# A nanobody against an immunoglobulin domain from Butyricimonas

## The starting design and its footprint

We begin with a nanobody of 112 residues, modelled against the strands and a neighbouring loop of an immunoglobulin domain-containing protein from Butyricimonas. Nothing here was measured in a binding experiment: both the structures and the outcomes came from computational prediction.

The target sequence: MKKKILFVLVLFFMLAGFDGESRIVEHNGVNLQERFSVDYEAPEIVEKPKVRVSESGNLITMEVRFKGNPAPSVTWYHNLREIIDNAGDRYTIRVFADDYGTITTVLEIENPGLEDDGFYKIRLKNKAGETTATIRLAFGEEV

The starting nanobody: EVQLVESGGGLVQAGGSLRLSCVASGIDISDDMIAWYRQPPGNERDWVATILLDLTSYADSVKGRFTVSRDNAKNTLYLQMNSLEPEDTATYYCWDDDHEIWGQGTLVTVSS

Computed backbone of the complex, before any changes:
Amino acid sequence: MKKKILFVLVLFFMLAGFDGESRIVEHNGVNLQERFSVDYEAPEIVEKPKVRVSESGNLITMEVRFKGNPAPSVTWYHNLREIIDNAGDRYTIRVFADDYGTITTVLEIENPGLEDDGFYKIRLKNKAGETTATIRLAFGEEV
Amino acid sequence: EVQLVESGGGLVQAGGSLRLSCVASGIDISDDMIAWYRQPPGNERDWVATILLDLTSYADSVKGRFTVSRDNAKNTLYLQMNSLEPEDTATYYCWDDDHEIWGQGTLVTVSS
Repeated sequence: MKKKILFVLVLFFMLAGFDGESRIVEHNGVNLQERFSVDYEAPEIVEKPKVRVSESGNLITMEVRFKGNPAPSVTWYHNLREIIDNAGDRYTIRVFADDYGTITTVLEIENPGLEDDGFYKIRLKNKAGETTATIRLAFGEEV
Repeated sequence: EVQLVESGGGLVQAGGSLRLSCVASGIDISDDMIAWYRQPPGNERDWVATILLDLTSYADSVKGRFTVSRDNAKNTLYLQMNSLEPEDTATYYCWDDDHEIWGQGTLVTVSS
């Protein structure tokens, strides 16, 4: 009997980013101001995360689109436990960018079941700050 | 000073109930993702339950018996534990995932 996904709720929270700082570098008694100007941007999620369930119910995808400079690191969690890419061949994490600087990450869950119920958190982090989003994936029994 | 302080632990007979509290000070936990964990004697710390806003999730071993709730006016998280079993014996900790802090823990002993 196939378990039916009862609820998919998307919760979206953003944390404030942090600014980068200039540094002064001394060399042989001469102050060398770091001359590289980098426009750091804290991670920003640019649209509401999307959750899709395949027609067969055998695949759930969670998609988050964001910006940031430098490109943010991506970490996914299930019930506060880090998801390792390709763990048990059921979880796949993909990250890719388009030509306009928007980055997309996708968490794919194959053959989802009751053990996949819970909170999914994405953490995006770079030197300028961090942001997160949380998805509540809930399962129920078909009446 | 930022801290989480658990309380409400003690000795209880199997089938009994306890309510644990986790009081936060120095931070506001109203919008935080907060979890309860437990560490049985001689074992690793196990996830028990998580709350975010009005949404909750529970480990299978406690589902239907434990209820997590939050009182934002008191900056306090609760764990109501019913139908306790000897296997629930553990030190119970709260964890604030947003501020990345643990409480000190409260011991629950369930006797048969």

Residues are numbered sequentially along each chain, with no antibody numbering scheme.

Let's look at how the two sat together. The target's Phe119, on a strand, was surrounded by the binder's Met33 from CDR1 and Thr50, Leu52, Leu55 and Ser57 from CDR2. The binder's Leu52 also reached the target's Leu11 and Thr134, while its Leu55 reached Leu11 and Arg136. Next door, the binder's Thr56 formed a backbone hydrogen bond with that same arginine.

In a target loop, Asn79 met the binder's framework residue Trp47, and Leu80 met its Met33 and Asp97. CDR3 supplied the charge pairing, with salt bridges from Asp97 to the target's Lys121 and from Glu100 to its Arg123.

Each design was made from the best one so far, which I'll call the current lead, and compared with it. Replacements always refer to the binder.

## CDR2 around the target's Phe119

The first replacement was Ser57→Ala, in CDR2, and it gave a better predicted binder. Like the serine, the alanine lay against the target's Phe119, and nearby the binder's Leu55 gained a contact with the target's Leu9. Removing a hydroxyl leaves a small nonpolar side chain, which plausibly suits an aromatic neighbour better. This became the current lead, and the designs that followed inherited Ala57.

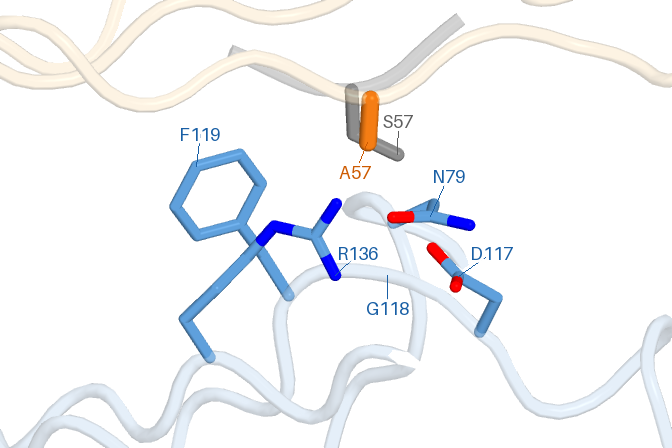
Ser57→Ala near the target's Asn79, Phe119 and Arg136, with the old side chain in gray, the new one in orange and target residues in blue. The close-ups each come from a single predicted structure, whose polar contacts are dashed; the text counts only contacts that most of the models share.

With Thr50→Lys, also in CDR2, we got a far poorer predicted binder. The threonine had rested against the target's Phe119, whereas the lysine design could not be placed reliably on the target. A long, charged side chain was probably hard to accommodate where a compact, neutral one had been.

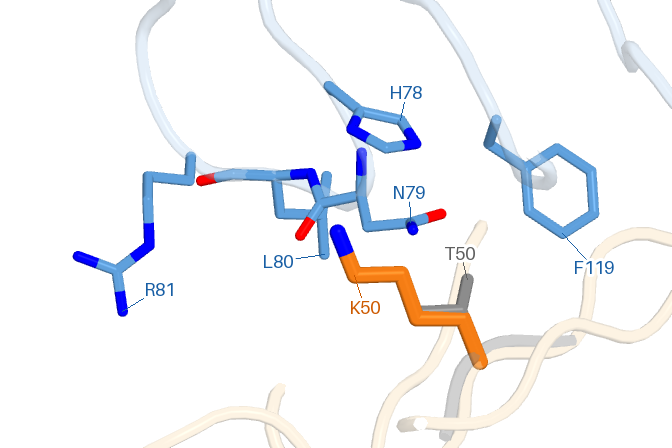
Thr50→Lys laid onto the earlier design's pose, with the target's Asn79, Leu80, Arg81 and Phe119.

## Across the CDRs

Leu55→Trp/Asp97→Ala changed CDR2 and CDR3 together, and the result was a much poorer predicted binder. In the current lead, Leu55 touched the target's Phe7, Leu9, Phe119 and Arg136, and Asp97 touched its Leu80 while pairing with Lys121. No dependable arrangement of the complex emerged afterwards. Tryptophan adds considerable bulk and alanine cannot form a salt bridge, so either could have been responsible.

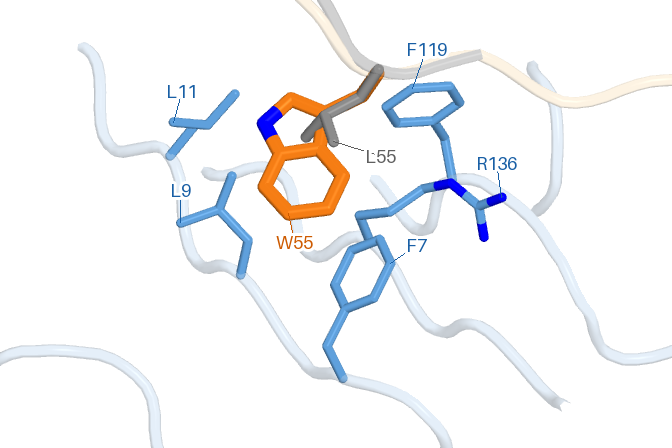
Leu55→Trp laid onto the earlier design's pose, among the target's Phe7, Leu9, Leu11, Phe119 and Arg136.

Asp31→Glu, in CDR1, left us with an essentially unchanged predicted binder. Neither side chain made lasting contact with the target, so lengthening this acid by one carbon presumably had little to act on. The current lead kept its aspartate.

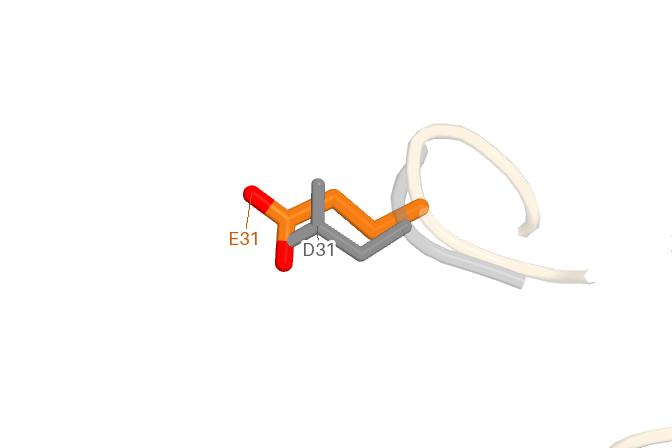
Asp31→Glu, with no target residue close enough to be drawn.

Then came Asp97→Pro in CDR3, a far poorer predicted binder. The aspartate had engaged the target's Leu80 and Lys121, and with proline the model found no convincing way to dock the nanobody. Notice that this replacement stood alone. Losing the negative partner for Lys121 is a likely cause, although proline also restricts the backbone and may have disturbed the loop.

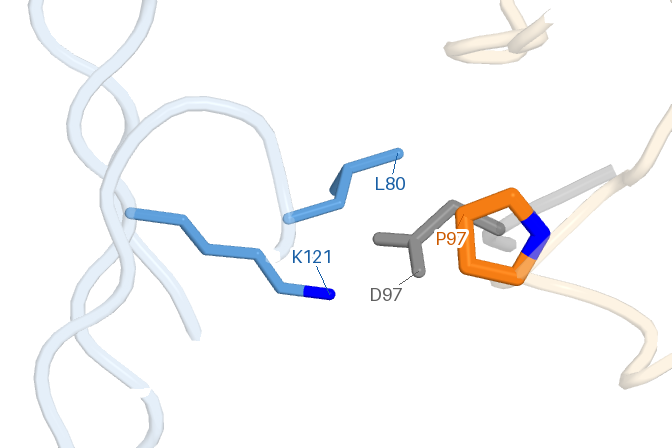
Asp97→Pro laid onto the earlier design's pose, beside the target's Leu80 and Lys121.

Met33→Leu/Leu55→Phe, in CDR1 and CDR2, produced a much poorer predicted binder. Met33 had spanned the target's Leu80 and Phe119, and Leu55 had lain among Phe7, Leu9, Phe119 and Arg136. After the change, the nanobody's position was uncertain. Both new residues were still hydrophobic, which suggests that shape mattered, but this design alone could not tell us at which position.

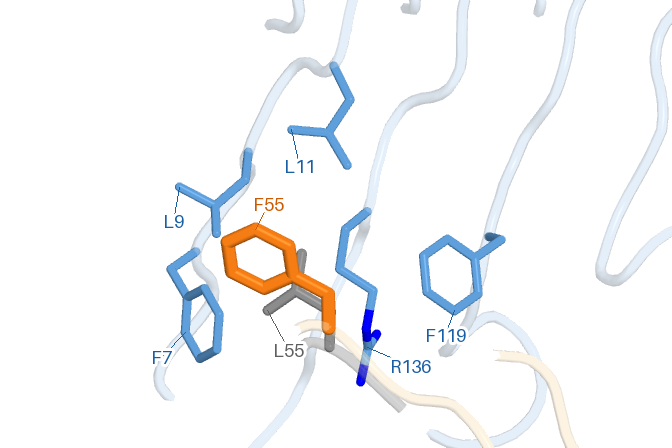
Leu55→Phe with the target's Phe7, Leu9, Leu11, Phe119 and Arg136.

Glu100→Tyr, in CDR3, made a poorer predicted binder. The glutamate only grazed the target's Arg123 in the current lead, whereas the tyrosine lay against both Arg123 and Glu130 and hydrogen-bonded to them. Those new contacts do not explain the decline. Perhaps a negative charge near the arginine was useful even without a close pairing.

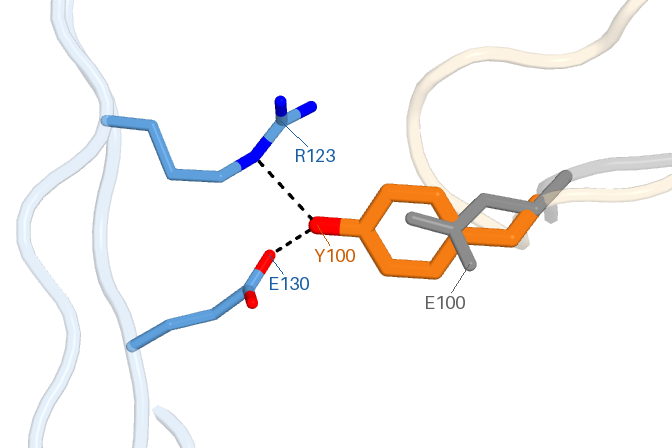
Glu100→Tyr beside the target's Arg123 and Glu130.

When Ala35→Trp/Glu100→Asp altered CDR1 and CDR3, the design was a far poorer predicted binder. Ala35 had just brushed the target's Leu80, as Glu100 had its Arg123, and the new design had no trustworthy placement. I would suspect the tryptophan of crowding the target's loop. However, aspartate also shortens the reach toward the arginine, and neither replacement was tried separately.

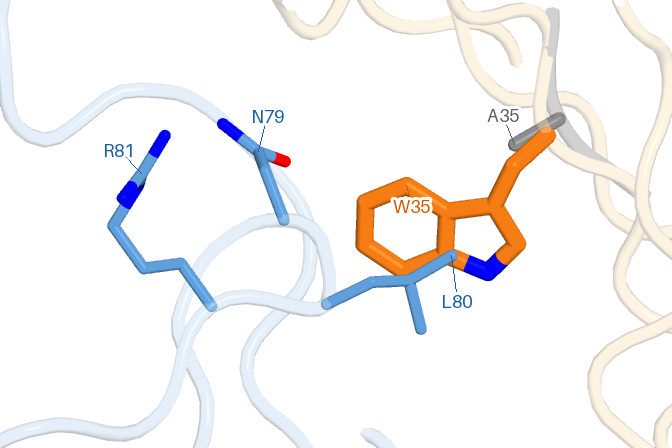
Ala35→Trp laid onto the earlier design's pose, near the target's Asn79, Leu80 and Arg81.

## The hydrophobic patch on the target's strands

A poorer predicted binder came from Leu52→Tyr in CDR2. The tyrosine touched the target's Leu11, Phe119 and Thr134, just as the leucine had, so the contacts alone offer no explanation. One possibility is that a broad ring with a polar tip fitted this largely nonpolar spot less comfortably.

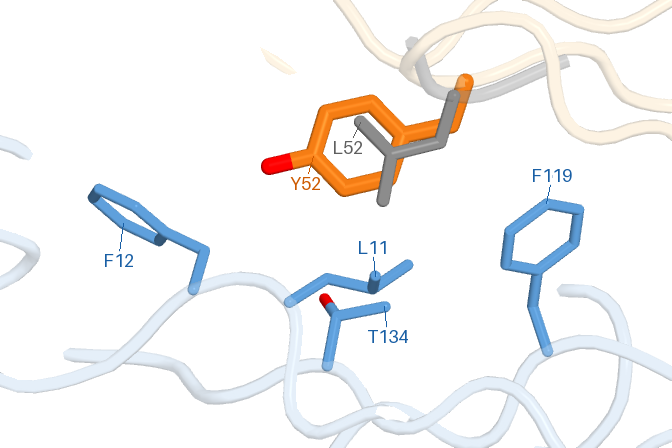
Leu52→Tyr with the target's Leu11, Phe12, Phe119 and Thr134.

Met33→His/Leu55→Tyr was a much poorer predicted binder. The histidine kept methionine's contacts with the target's Leu80 and Phe119. The tyrosine stayed with Phe119 and Arg136 but left Phe7 and Leu9 for Asn79 and Gly118, hydrogen-bonding to Asn79 and to the backbone of Asp117.

Elsewhere, the binder's Tyr37 gained a hydrogen bond to the backbone of the target's Leu80, and its Asp97 pressed against Lys121, but its Leu52 lost Leu11 and Thr134. The nanobody seems to have shifted, trading hydrophobic contact for polar bonds that did not compensate. We cannot assign that to either replacement alone.

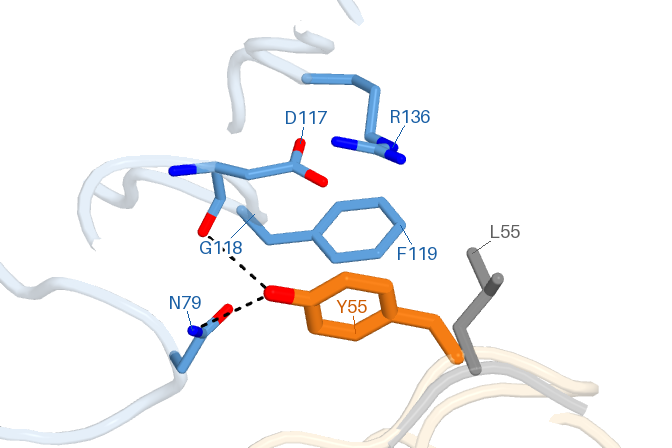
Leu55→Tyr, with the old binder laid onto the new pose, near the target's Asn79, Asp117, Gly118, Phe119 and Arg136.

Leu55→Val gave a far poorer predicted binder. Where leucine had reached the target's Phe7, Leu9, Phe119 and Arg136, valine left the complex without a well-defined arrangement. Valine is also hydrophobic, but it is shorter and branches right next to the backbone. It may simply have lacked the reach for this site.

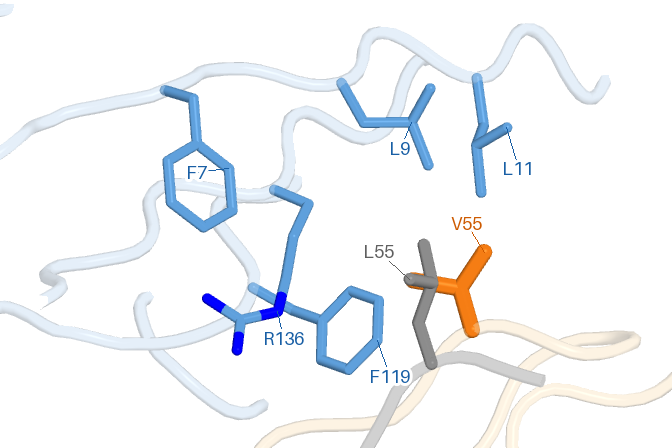
Leu55→Val with the target's Phe7, Leu9, Leu11, Phe119 and Arg136.

Leu55→Phe, this time by itself, yielded a poorer predicted binder. The ring kept the target's Leu9 and Phe119 and touched Leu11, but gave up Phe7 and Arg136. A rigid ring apparently could not cover the same surface. The decline was smaller than when Met33→Leu had accompanied it, which suggests that the change at position 33 had added a cost of its own.

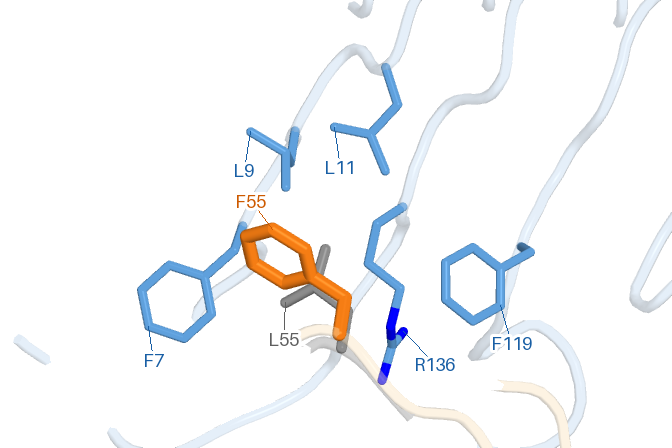
Leu55→Phe as a lone replacement, among the target's Phe7, Leu9, Leu11, Phe119 and Arg136.

With Met33→Leu/Leu53→Glu, the design was a much poorer predicted binder. Leucine at 33 held on to the target's Leu80 but no longer reached Phe119. In CDR2, Leu53 had touched the target's Leu11, and the glutamate found no steady partner. The binder's Tyr37 did pick up Leu80, but both replacements had surrendered a hydrophobic contact, and both may have contributed.

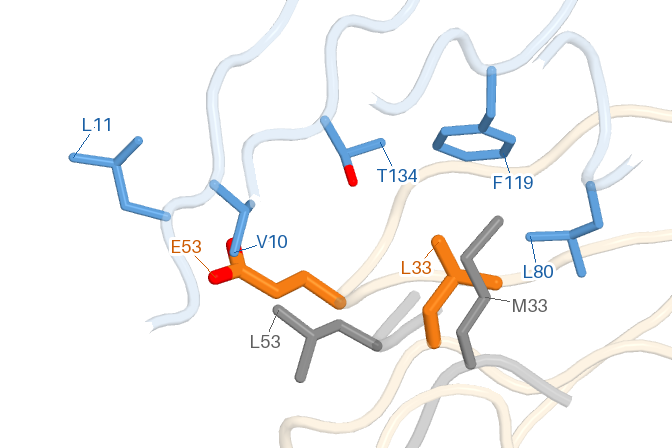
Met33→Leu/Leu53→Glu with the target's Val10, Leu11, Leu80, Phe119 and Thr134.

## Facing the target's Lys121 and Arg136

Asp97→Ile, in CDR3, proved a far poorer predicted binder. You might expect isoleucine to suit the target's Leu80, which the aspartate had touched, but it offers no charge to Lys121, and the model could not settle on a complex. Since isoleucine lacks proline's backbone ring, the lost salt bridge looked like the simplest explanation for both results.

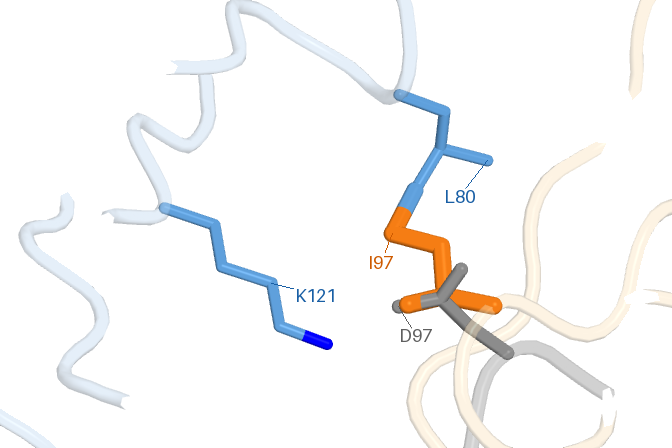
Asp97→Ile beside the target's Leu80 and Lys121.

Leu55→Gln/Thr56→Ser, at adjacent CDR2 positions, gave a better predicted binder. The glutamine retained the target's Phe7, Leu9, Phe119 and Arg136 and also touched Leu11. The serine preserved the backbone hydrogen bond to Arg136, which does not require threonine's methyl group.

Glutamine is slender and flexible, so it may have followed this surface in a way that short valine and the aromatic rings could not, with its polar end tolerated near the arginine. Because the replacements came together, neither can take the credit alone. Both were carried into the new current lead.

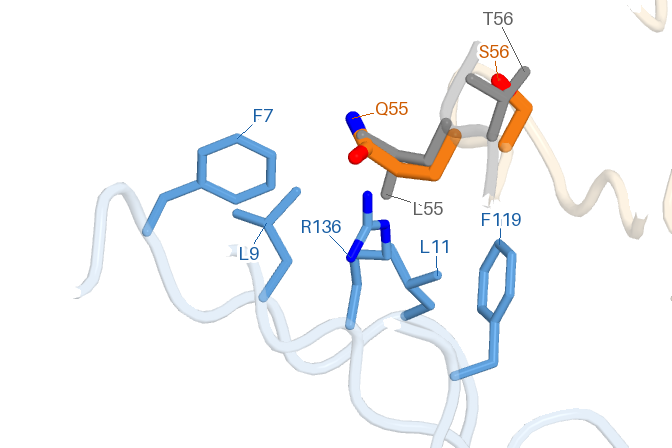
Leu55→Gln/Thr56→Ser with the target's Phe7, Leu9, Leu11, Phe119 and Arg136.

## The interface as a whole

That design, carrying Leu55→Gln/Thr56→Ser/Ser57→Ala, was the best overall. It was a far better predicted binder than the start, although confidence in its modelled interface was only moderate.

The final nanobody: EVQLVESGGGLVQAGGSLRLSCVASGIDISDDMIAWYRQPPGNERDWVATILLDQSAYADSVKGRFTVSRDNAKNTLYLQMNSLEPEDTATYYCWDDDHEIWGQGTLVTVSS

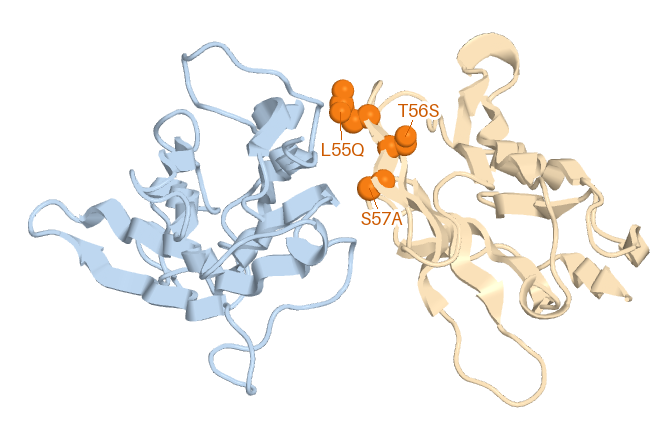
The whole final complex, with the target in pale blue, the binder in pale orange and the side chains that differ from the start as orange spheres.

So what does this target want from a binder? The predictions favored a close fit around its Phe119 and Leu11. On the binder, that meant a flexible methionine at 33, reaching both Leu80 and Phe119, a compact threonine at 50, leucines at 52 and 53, and a small nonpolar alanine at 57. Position 55 did best with a medium-length, non-aromatic side chain: leucine, or glutamine paired with Ser56, which kept the backbone hydrogen bond to the target's Arg136.

The predictions also favored acids facing the target's basic residues, above all Asp97 opposite Lys121, and also Glu100 opposite Arg123. They disfavored uncharged residues at 97, lysine at 50, valine at 55, and aromatic rings at 52, 55 and 100. Tryptophan at 35, glutamate at 53, and leucine or histidine at 33 also deserve caution, though each was seen only alongside another replacement.